The starting design is a 66-residue minibinder that lays two helices against a flavodoxin domain-containing protein from Enterococcus.

Starting design: SRIVRRFLRRVARSAPILREYAQRQLGDSPEGEELFQQMFARYEKWAELRLRRRLREARAASGESS

Target: MKTIIVYATNSGASFECAKLIQKELPACDLYNLETDSFNLQDYDRIILGAGVKNNTIYKPMRDFLKENLAVLLTKELALFICNGKPKSVEEILNKVFKPELREHALFAESFGGYKQHWLPLKEDQELRGIDIQKIEAAISLLKET

The predicted pose of the binder on its target:
């Protein structure tokens, strides 16, 4: 199974989560949505992650989801957000992901993230606010499929 | 029940999404129809896998073991 992870991040939290997932998966490529070139058709499984601010997913990822809806429905899919305020996670997930995508995905989860006033983080704080246990559960699901 | 009805509704609503995409790529043509059919078959495979998983989870939550 060939996997792609595409992340869009302002603060680095989605990148840190994506790296943790990539490390545990065989044949897994990792791309920054805004700076890298890739072709979803080359992959069997797609993992998408982005930051959320003001209950809104980062616009490049929002546009990407809209533009690629059909292709995403034909692949195995997993979705995550990074949100420094974990309150109302279910509500946010319902707002940022269309029902067709969310029901299709293996999971749609919040992995936590950085609060805006914590930025810039020092190097030894890359995982501050990130929910490692949820990421480990997501990795287990990905390995089972 | 409700899980199966929700699944059937989602499959039915996803077909136009895939058909519109195939038409944008290849037009209203035999090749466009073939692309749609291939995409829909892939989607249905994933949708069925998710349905089976959700049914197993619902049975486990209710204490059933079949």

Binder helix 1 covers the target's hydrophobic patch of Leu69, Ala70, Val71 and Leu73, while helix 2 runs past Thr74 and Glu76 toward Glu103 and His104. Throughout, residues numbered up to 66 are the binder's, and higher numbers are the target's. All structures and effects described here are computed predictions, unverified by experiment. Each round alters the template, the best design so far.

## Round 1

What does p.Arg6Lys/p.Arg10His/p.Leu18Gln do? Arg6 has no stable contact, Arg10 touches target Glu103, and Leu18 rests on Ala70 and Leu73.

Result: Predicted affinity falls sharply, and the binder cannot be reliably placed. A polar glutamine on the hydrophobic patch may contribute.

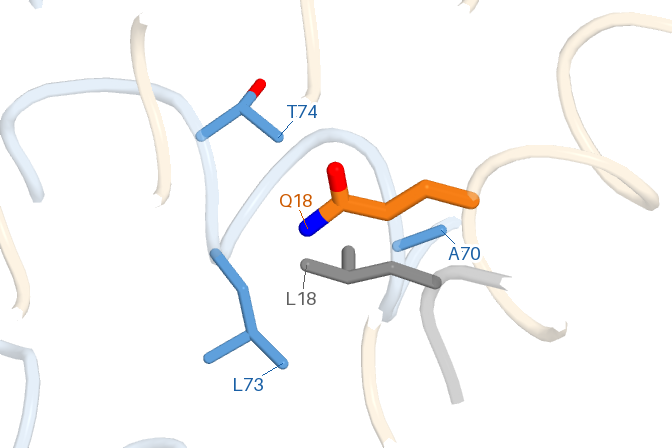
Binder p.Leu18Gln beside target Ala70, Leu73 and Thr74, with the old side chain gray, the new one orange and target residues blue. These views use one predicted model apiece and draw its polar contacts as dashes; only those that persist from model to model count as bonds in the text.

## Round 2

Arg10 touches target Glu103, and Arg42 meets Thr74 near Lys75. Arg50 forms a salt bridge with Glu76, hydrogen-bonds to the His104 backbone and touches Leu106. What follows from p.Arg10Asp/p.Arg42Ala/p.Arg50Asn?

Result: A large fall in predicted affinity, with no dependable pose. Asparagine is probably too short to replace Arg50, and Asp10 may repel Glu103.

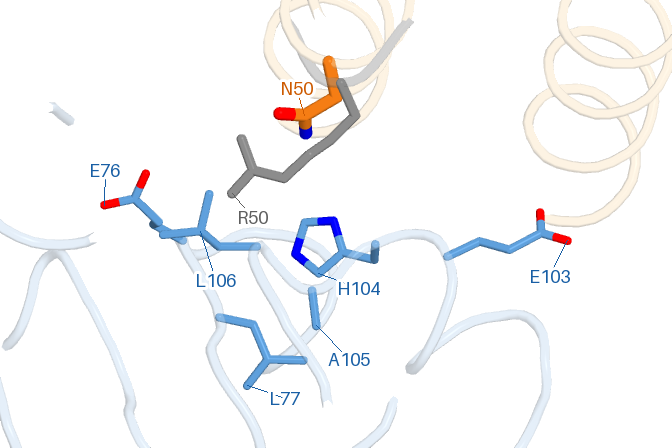
Binder p.Arg50Asn, overlaid on the template's pose, near target Glu76, His104 and Leu106.

## Round 3

How does p.Arg10Leu/p.Tyr43Val/p.Arg50Leu fare? Arg10 meets target Glu103, Tyr43 lies against Leu73, and Arg50 links Glu76, His104 and Leu106.

Result: Predicted affinity falls. Leu10 still meets Glu103, Val43 touches Leu73 and Thr74, and Trp46 moves its backbone hydrogen bond from Thr74 to His104. Leu50 contacts His104 and Leu106 without arginine's polar bonds, a likely cost.

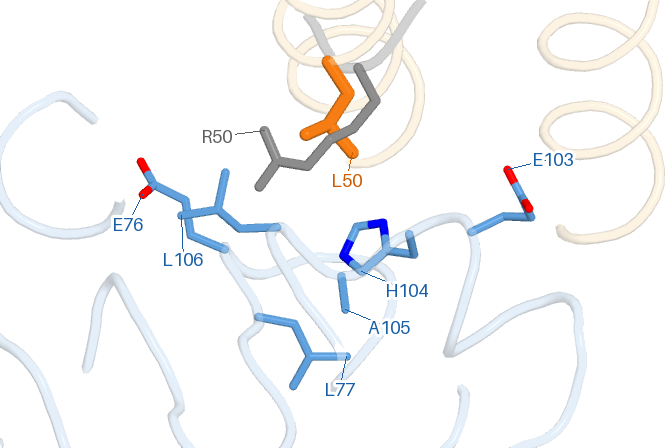
Binder p.Arg50Leu with target Glu76, His104 and Leu106.

## Round 4

Ser14 grazes target Leu73 and Glu100, Tyr21 covers Ala70 and Val71, and Arg54 hydrogen-bonds to the Glu103 backbone. What comes of p.Ser14Arg/p.Tyr21Gln/p.Arg54Glu?

Result: Predicted affinity falls steeply, leaving the pose uncertain. Losing the aromatic cover and placing an acid near Glu103 could both hurt.

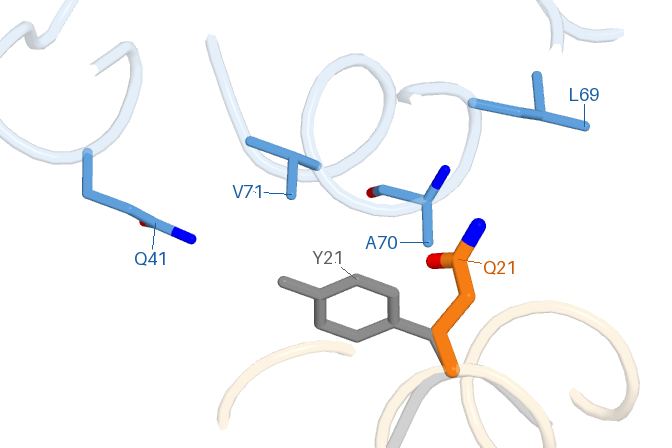
Binder p.Tyr21Gln, superimposed on the template's pose, beside target Leu69, Ala70 and Val71.

## Round 5

What happens with p.Arg10Lys/p.Met39Gln/p.Tyr43Val? Arg10 contacts target Glu103, Met39 spans Ala70 and Thr74, and Tyr43 meets Leu73.

Result: Predicted affinity falls far, and no convincing placement emerges. Polar Gln39 and smaller Val43 probably weaken the hydrophobic packing.

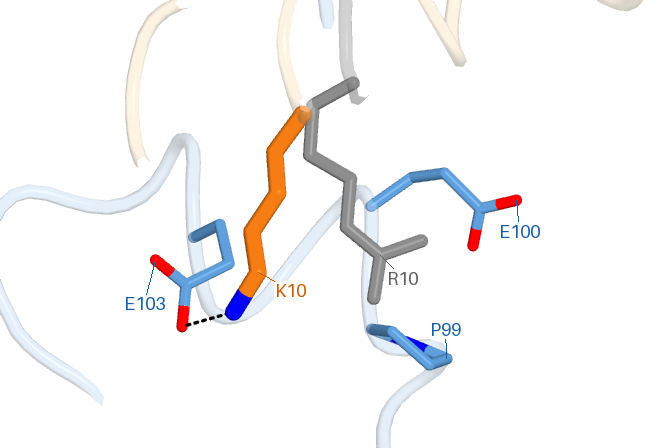
Binder p.Arg10Lys near target Pro99, Glu100 and Glu103.

## Round 6

Arg10 touches target Glu103, Ile17 nestles among Leu69, Ala70, Leu73 and Glu100, and Met39 meets Ala70 and Thr74. What does p.Arg10Ile/p.Ile17Met/p.Met39Leu bring?

Result: A steep fall in predicted affinity. Ile10 adds contacts with Pro99 and Glu100, but Met17 loses Ala70 and Leu73, and Leu39 loses Ala70. Shape seems to matter here as well as hydrophobicity.

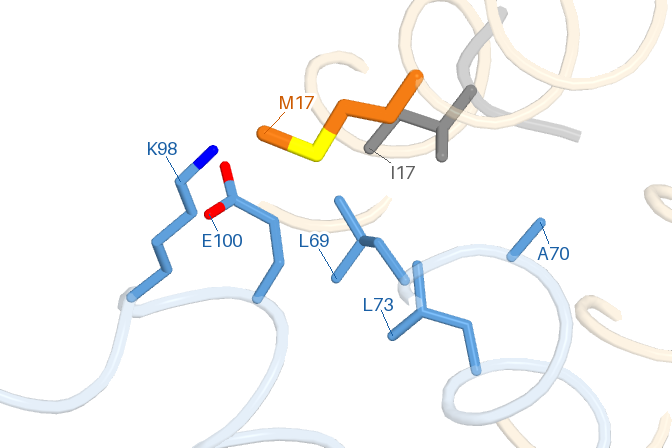
Binder p.Ile17Met among target Leu69, Ala70, Leu73 and Glu100.

## Round 7

What is the effect of p.Arg10Lys/p.Tyr43Glu/p.Arg54His? Both arginines engage target Glu103, and Tyr43 rests on Leu73.

Result: Predicted affinity falls sharply, without a reliable pose. Burying charged Glu43 against a leucine would probably be costly.

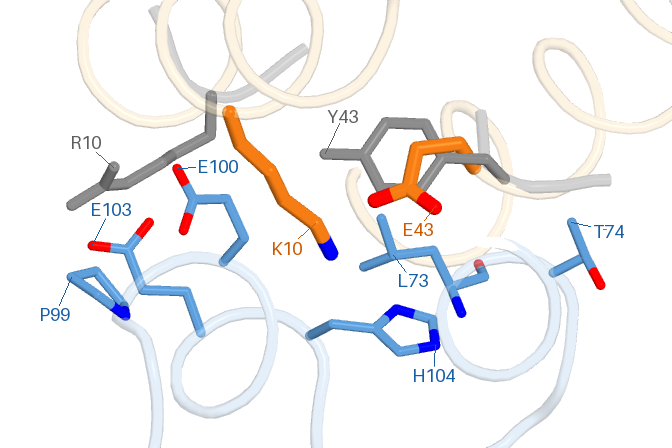
Binder p.Arg10Lys/p.Tyr43Glu, overlaid on the template's pose, with target Leu73, Glu100 and Glu103.

## Round 8

Arg6 has no lasting contact, Ile17 meets target Leu69, Ala70, Leu73 and Glu100, and Arg42 touches Thr74 near Lys75. How does p.Arg6Glu/p.Ile17Met/p.Arg42Gln fare?

Result: Predicted affinity rises, and this variant becomes the template. Glu6 stays free, Met17 keeps Leu69 and Ala70, and Gln42 keeps Thr74. The binder shifts, bringing Tyr21 to Asn68, Met39 to Val71 and Arg24 into a hydrogen bond with the Glu67 backbone. Removing a positive charge beside Lys75 may help, though no substitution is tested alone.

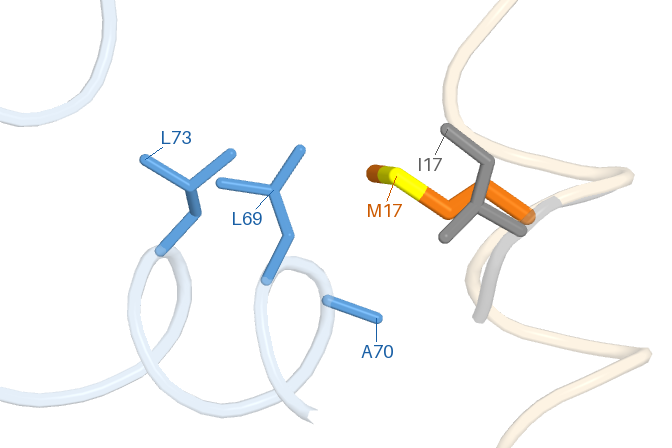
Binder p.Ile17Met beside target Leu69, Ala70 and Leu73, with the old binder overlaid on the new pose.

## Round 9

What follows from p.Arg10Asn/p.Met17Ile/p.Trp46Ile? Arg10 now touches target Glu100 and pairs with Glu103, while Met17 meets Leu69 and Ala70. Trp46 hydrogen-bonds to the Thr74 backbone and covers Thr74, Lys75, Glu76 and His104.

Result: Predicted affinity rises, making this the template, with Glu6 and Gln42 retained. Asn10 touches Glu103, Ile17 regains Leu73 and Glu100, and Ile46 keeps Lys75, Glu76 and His104. The pose shifts, giving up the contacts with Glu67 and Asn68, while Arg13 reaches Glu100, Leu18 meets Leu73 and Arg50 forms a salt bridge with Glu76. Together, the substitutions may seat both helices better.

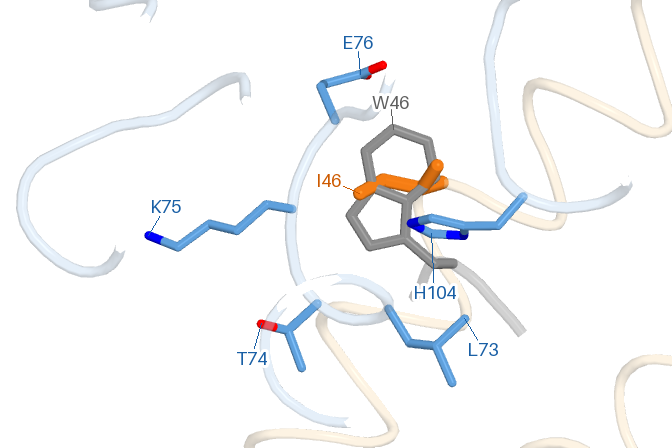
Binder p.Trp46Ile with target Thr74, Lys75, Glu76 and His104.

## Round 10

Asn10 touches target Glu103, Gln42 touches Thr74, and Ser62 has no regular partner. What does p.Asn10Asp/p.Gln42Leu/p.Ser62Ala do?

Result: Predicted affinity falls heavily, and the placement is unresolved. As in round 2, Asp10 may be repelled by Glu103.

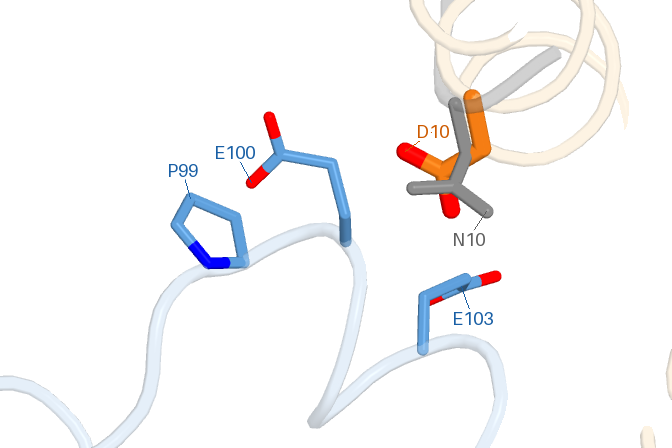
Binder p.Asn10Asp, set on the template's pose, near target Pro99, Glu100 and Glu103.

## Round 11

What comes of p.Gln42Pro/p.Ile46Trp/p.Leu49Ala? Gln42 meets target Thr74, Ile46 lies against Lys75, Glu76 and His104, and Leu49 brushes Glu76.

Result: A large fall in predicted affinity, with no trustworthy pose. Earlier templates accommodate Trp46, so suspicion rests mainly on proline disrupting helix 2.

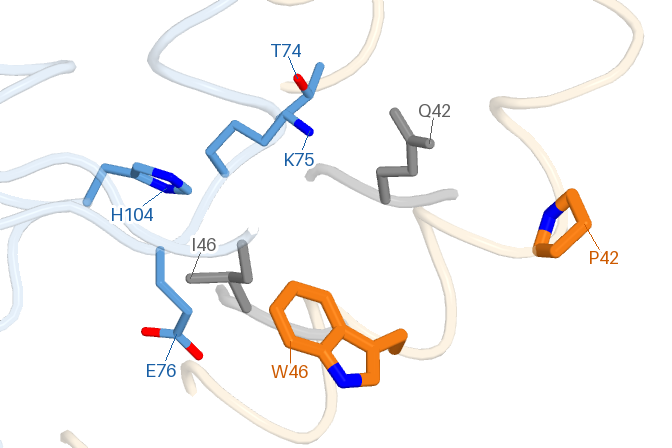
Binder p.Gln42Pro/p.Ile46Trp, overlaid on the template's pose, beside target Thr74, Lys75, Glu76 and His104.

## Round 12

Ser14 skims target Leu73 and Glu100, Arg53 hydrogen-bonds to the Leu106 backbone, and Arg54 holds Glu103 by a salt bridge and a backbone hydrogen bond. What happens with p.Ser14Lys/p.Arg53Tyr/p.Arg54Tyr?

Result: Predicted affinity falls. Lys14 contacts Leu73 and Glu100 and, like Arg13, pairs with Glu103. However, neither tyrosine keeps a stable contact and Arg50 loses its bridge to Glu76, which apparently outweighs the gains.

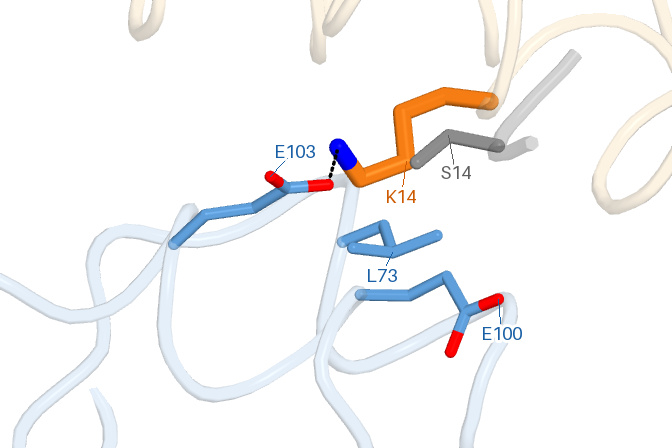
Binder p.Ser14Lys with target Leu73, Glu100 and Glu103.

## Round 13

How does p.Leu18Val/p.Tyr43Phe/p.Arg53Pro fare? Leu18 covers target Ala70 and Leu73, Tyr43 meets Leu73 and His104, and Arg53 bonds to the Leu106 backbone.

Result: Predicted affinity falls steeply. Val18 only grazes Ala70, Phe43 keeps just Leu73, Pro53 has no stable contact, and Arg54 loses its hydrogen bond to the Glu103 backbone. Thinner packing and a distorted helix are plausible causes.

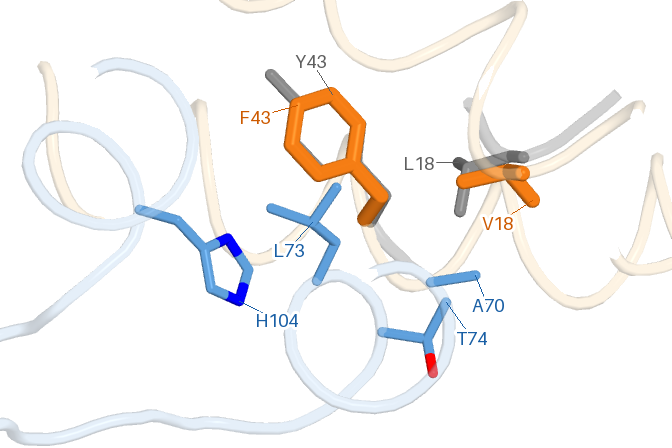
Binder p.Leu18Val/p.Tyr43Phe beside target Ala70, Leu73 and His104.

## Round 14

Asn10 and Arg54 engage target Glu103, while Ile46 touches Lys75, Glu76 and His104. What does p.Asn10Tyr/p.Ile46Ser/p.Arg54Asn bring?

Result: A sharp fall in predicted affinity. Tyr10 adds a hydrogen bond to His104, but Ser46 makes only glancing contact and Asn54 disengages. Both are probably too short.

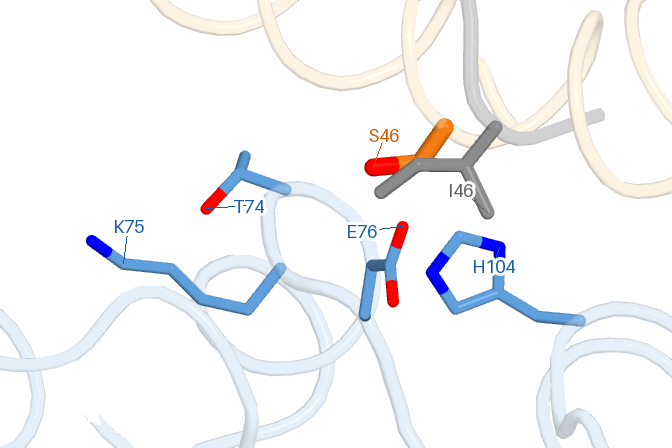
Binder p.Ile46Ser near target Lys75, Glu76 and His104.

## Round 15

What is the effect of p.Met39Arg/p.Tyr43Met/p.Leu49Tyr? Met39 spans target Ala70 and Thr74, Tyr43 meets Leu73 and His104, and Leu49 skims Glu76.

Result: Predicted affinity falls far, and the binder finds no clear position. Charged Arg39 likely suits this largely nonpolar surface poorly.

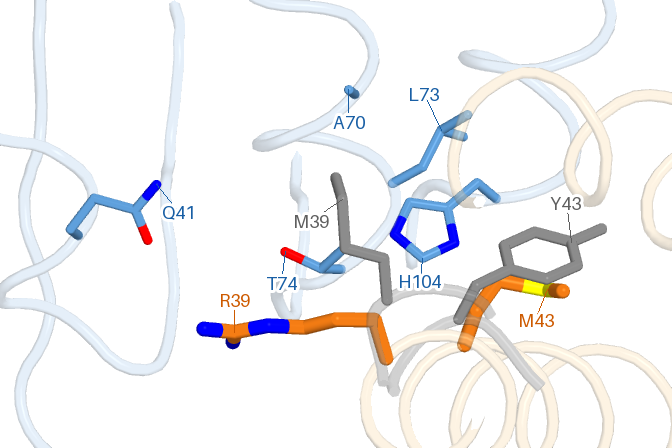
Binder p.Met39Arg/p.Tyr43Met with target Ala70, Leu73, Thr74 and His104.

## Round 16

Tyr43 touches target Leu73 and His104, Arg50 links Glu76 with the stretch from His104 to Leu106, and Arg54 holds Glu103. What follows from p.Tyr43Val/p.Arg50Gly/p.Arg54Tyr?

Result: Predicted affinity falls heavily, with the pose in doubt. The acidic target residues lose their arginine partners, and glycine may also loosen the helix.

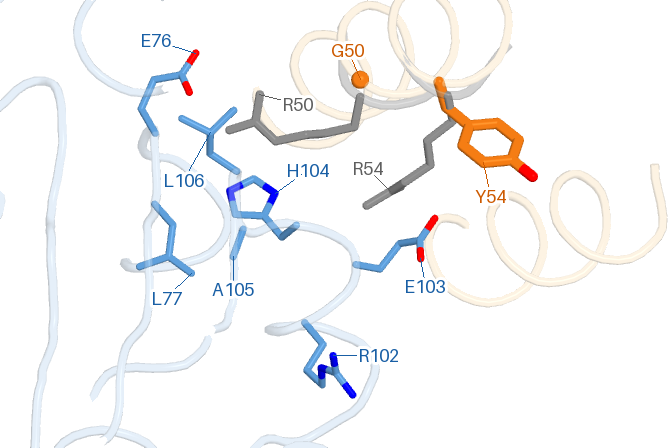
Binder p.Arg50Gly/p.Arg54Tyr, superimposed on the template's pose, near target Glu76, Glu103 and His104.

## Round 17

What does p.Asn10His/p.Arg13Lys/p.Ile46Arg do? Asn10 meets target Glu103, Arg13 meets Glu100, and Ile46 rests on Lys75, Glu76 and His104.

Result: Predicted affinity falls sharply. All three positions keep their partners and His10 adds Pro99, but Arg50 loses its Glu76 bridge and Ala105 contact, and Arg54 its packing against Glu103. Arg46 may disturb its like-charged neighbor Arg50.

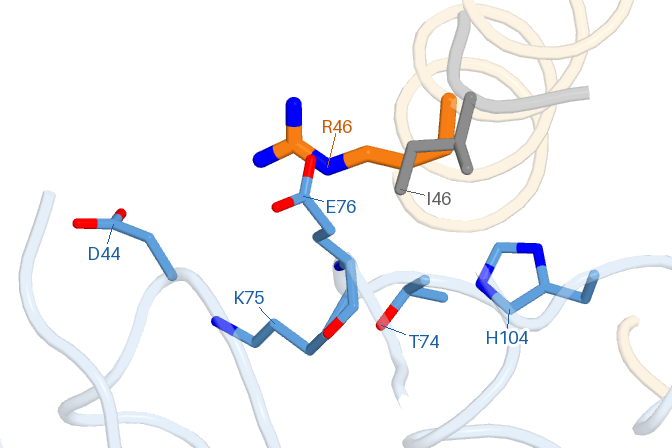
Binder p.Ile46Arg beside target Lys75, Glu76 and His104.

## Round 18

Ile46 touches target Lys75, Glu76 and His104, Arg50 bonds to Glu76 and His104, and Arg54 to Glu103. What comes of p.Ile46Asp/p.Arg50Asn/p.Arg54Asn?

Result: Predicted affinity falls steeply. The binder adopts a different pose, with Asp46 on Trp118, Asn50 brushing Trp118 and Leu119, and Asn54 free. Helix 2 probably no longer complements the acidic site.

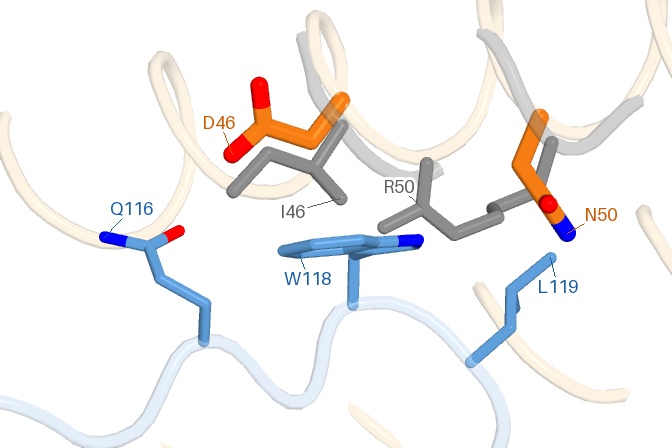
Binder p.Ile46Asp/p.Arg50Asn near target Gln116, Trp118 and Leu119, with the old binder overlaid on the new pose.

## Which design comes out best?

The round 9 template does, with predicted affinity far above the start. It carries p.Arg6Glu/p.Arg10Asn/p.Arg42Gln/p.Trp46Ile, and its interface is modelled with confidence.

Final design: SRIVREFLRNVARSAPILREYAQRQLGDSPEGEELFQQMFAQYEKIAELRLRRRLREARAASGESS

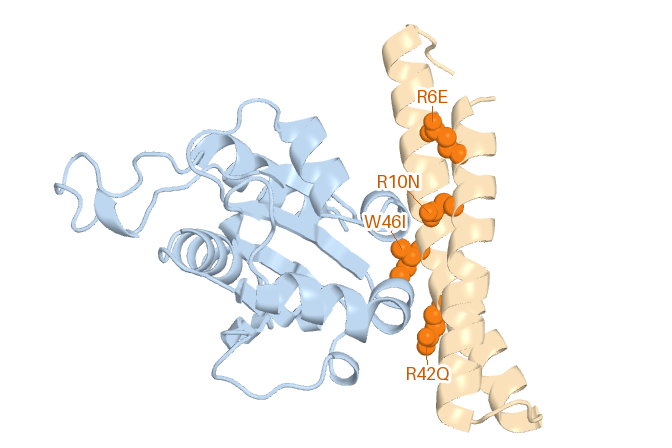
The whole final complex, with the target pale blue, the binder pale orange and side chains that differ from the start as orange spheres.

## What does this target want from a binder?

Because substitutions always come in groups, preferences at single positions are inferences. The predictions favor a well-fitted hydrophobic face, made of binder Ile17, Leu18, Tyr21, Met39 and Tyr43, over the target helix from Leu69 to Thr74. Beside it, they favor neutral Gln42 near target Lys75 and compact, nonpolar Ile46 against Lys75, Glu76 and His104.

They also favor arginines at binder positions 50, 53 and 54, which together reach target Glu76, Glu103 and the backbone from Glu103 to Leu106. At the rim, Asn10 and Arg13 meet Glu103 and Glu100, while contacts suggest no role for Glu6.

The predictions argue against polar or smaller replacements on the hydrophobic face, acids at positions 10 and 54, tiny or charged residues at 46, loss of those three arginines, and proline or glycine within helix 2.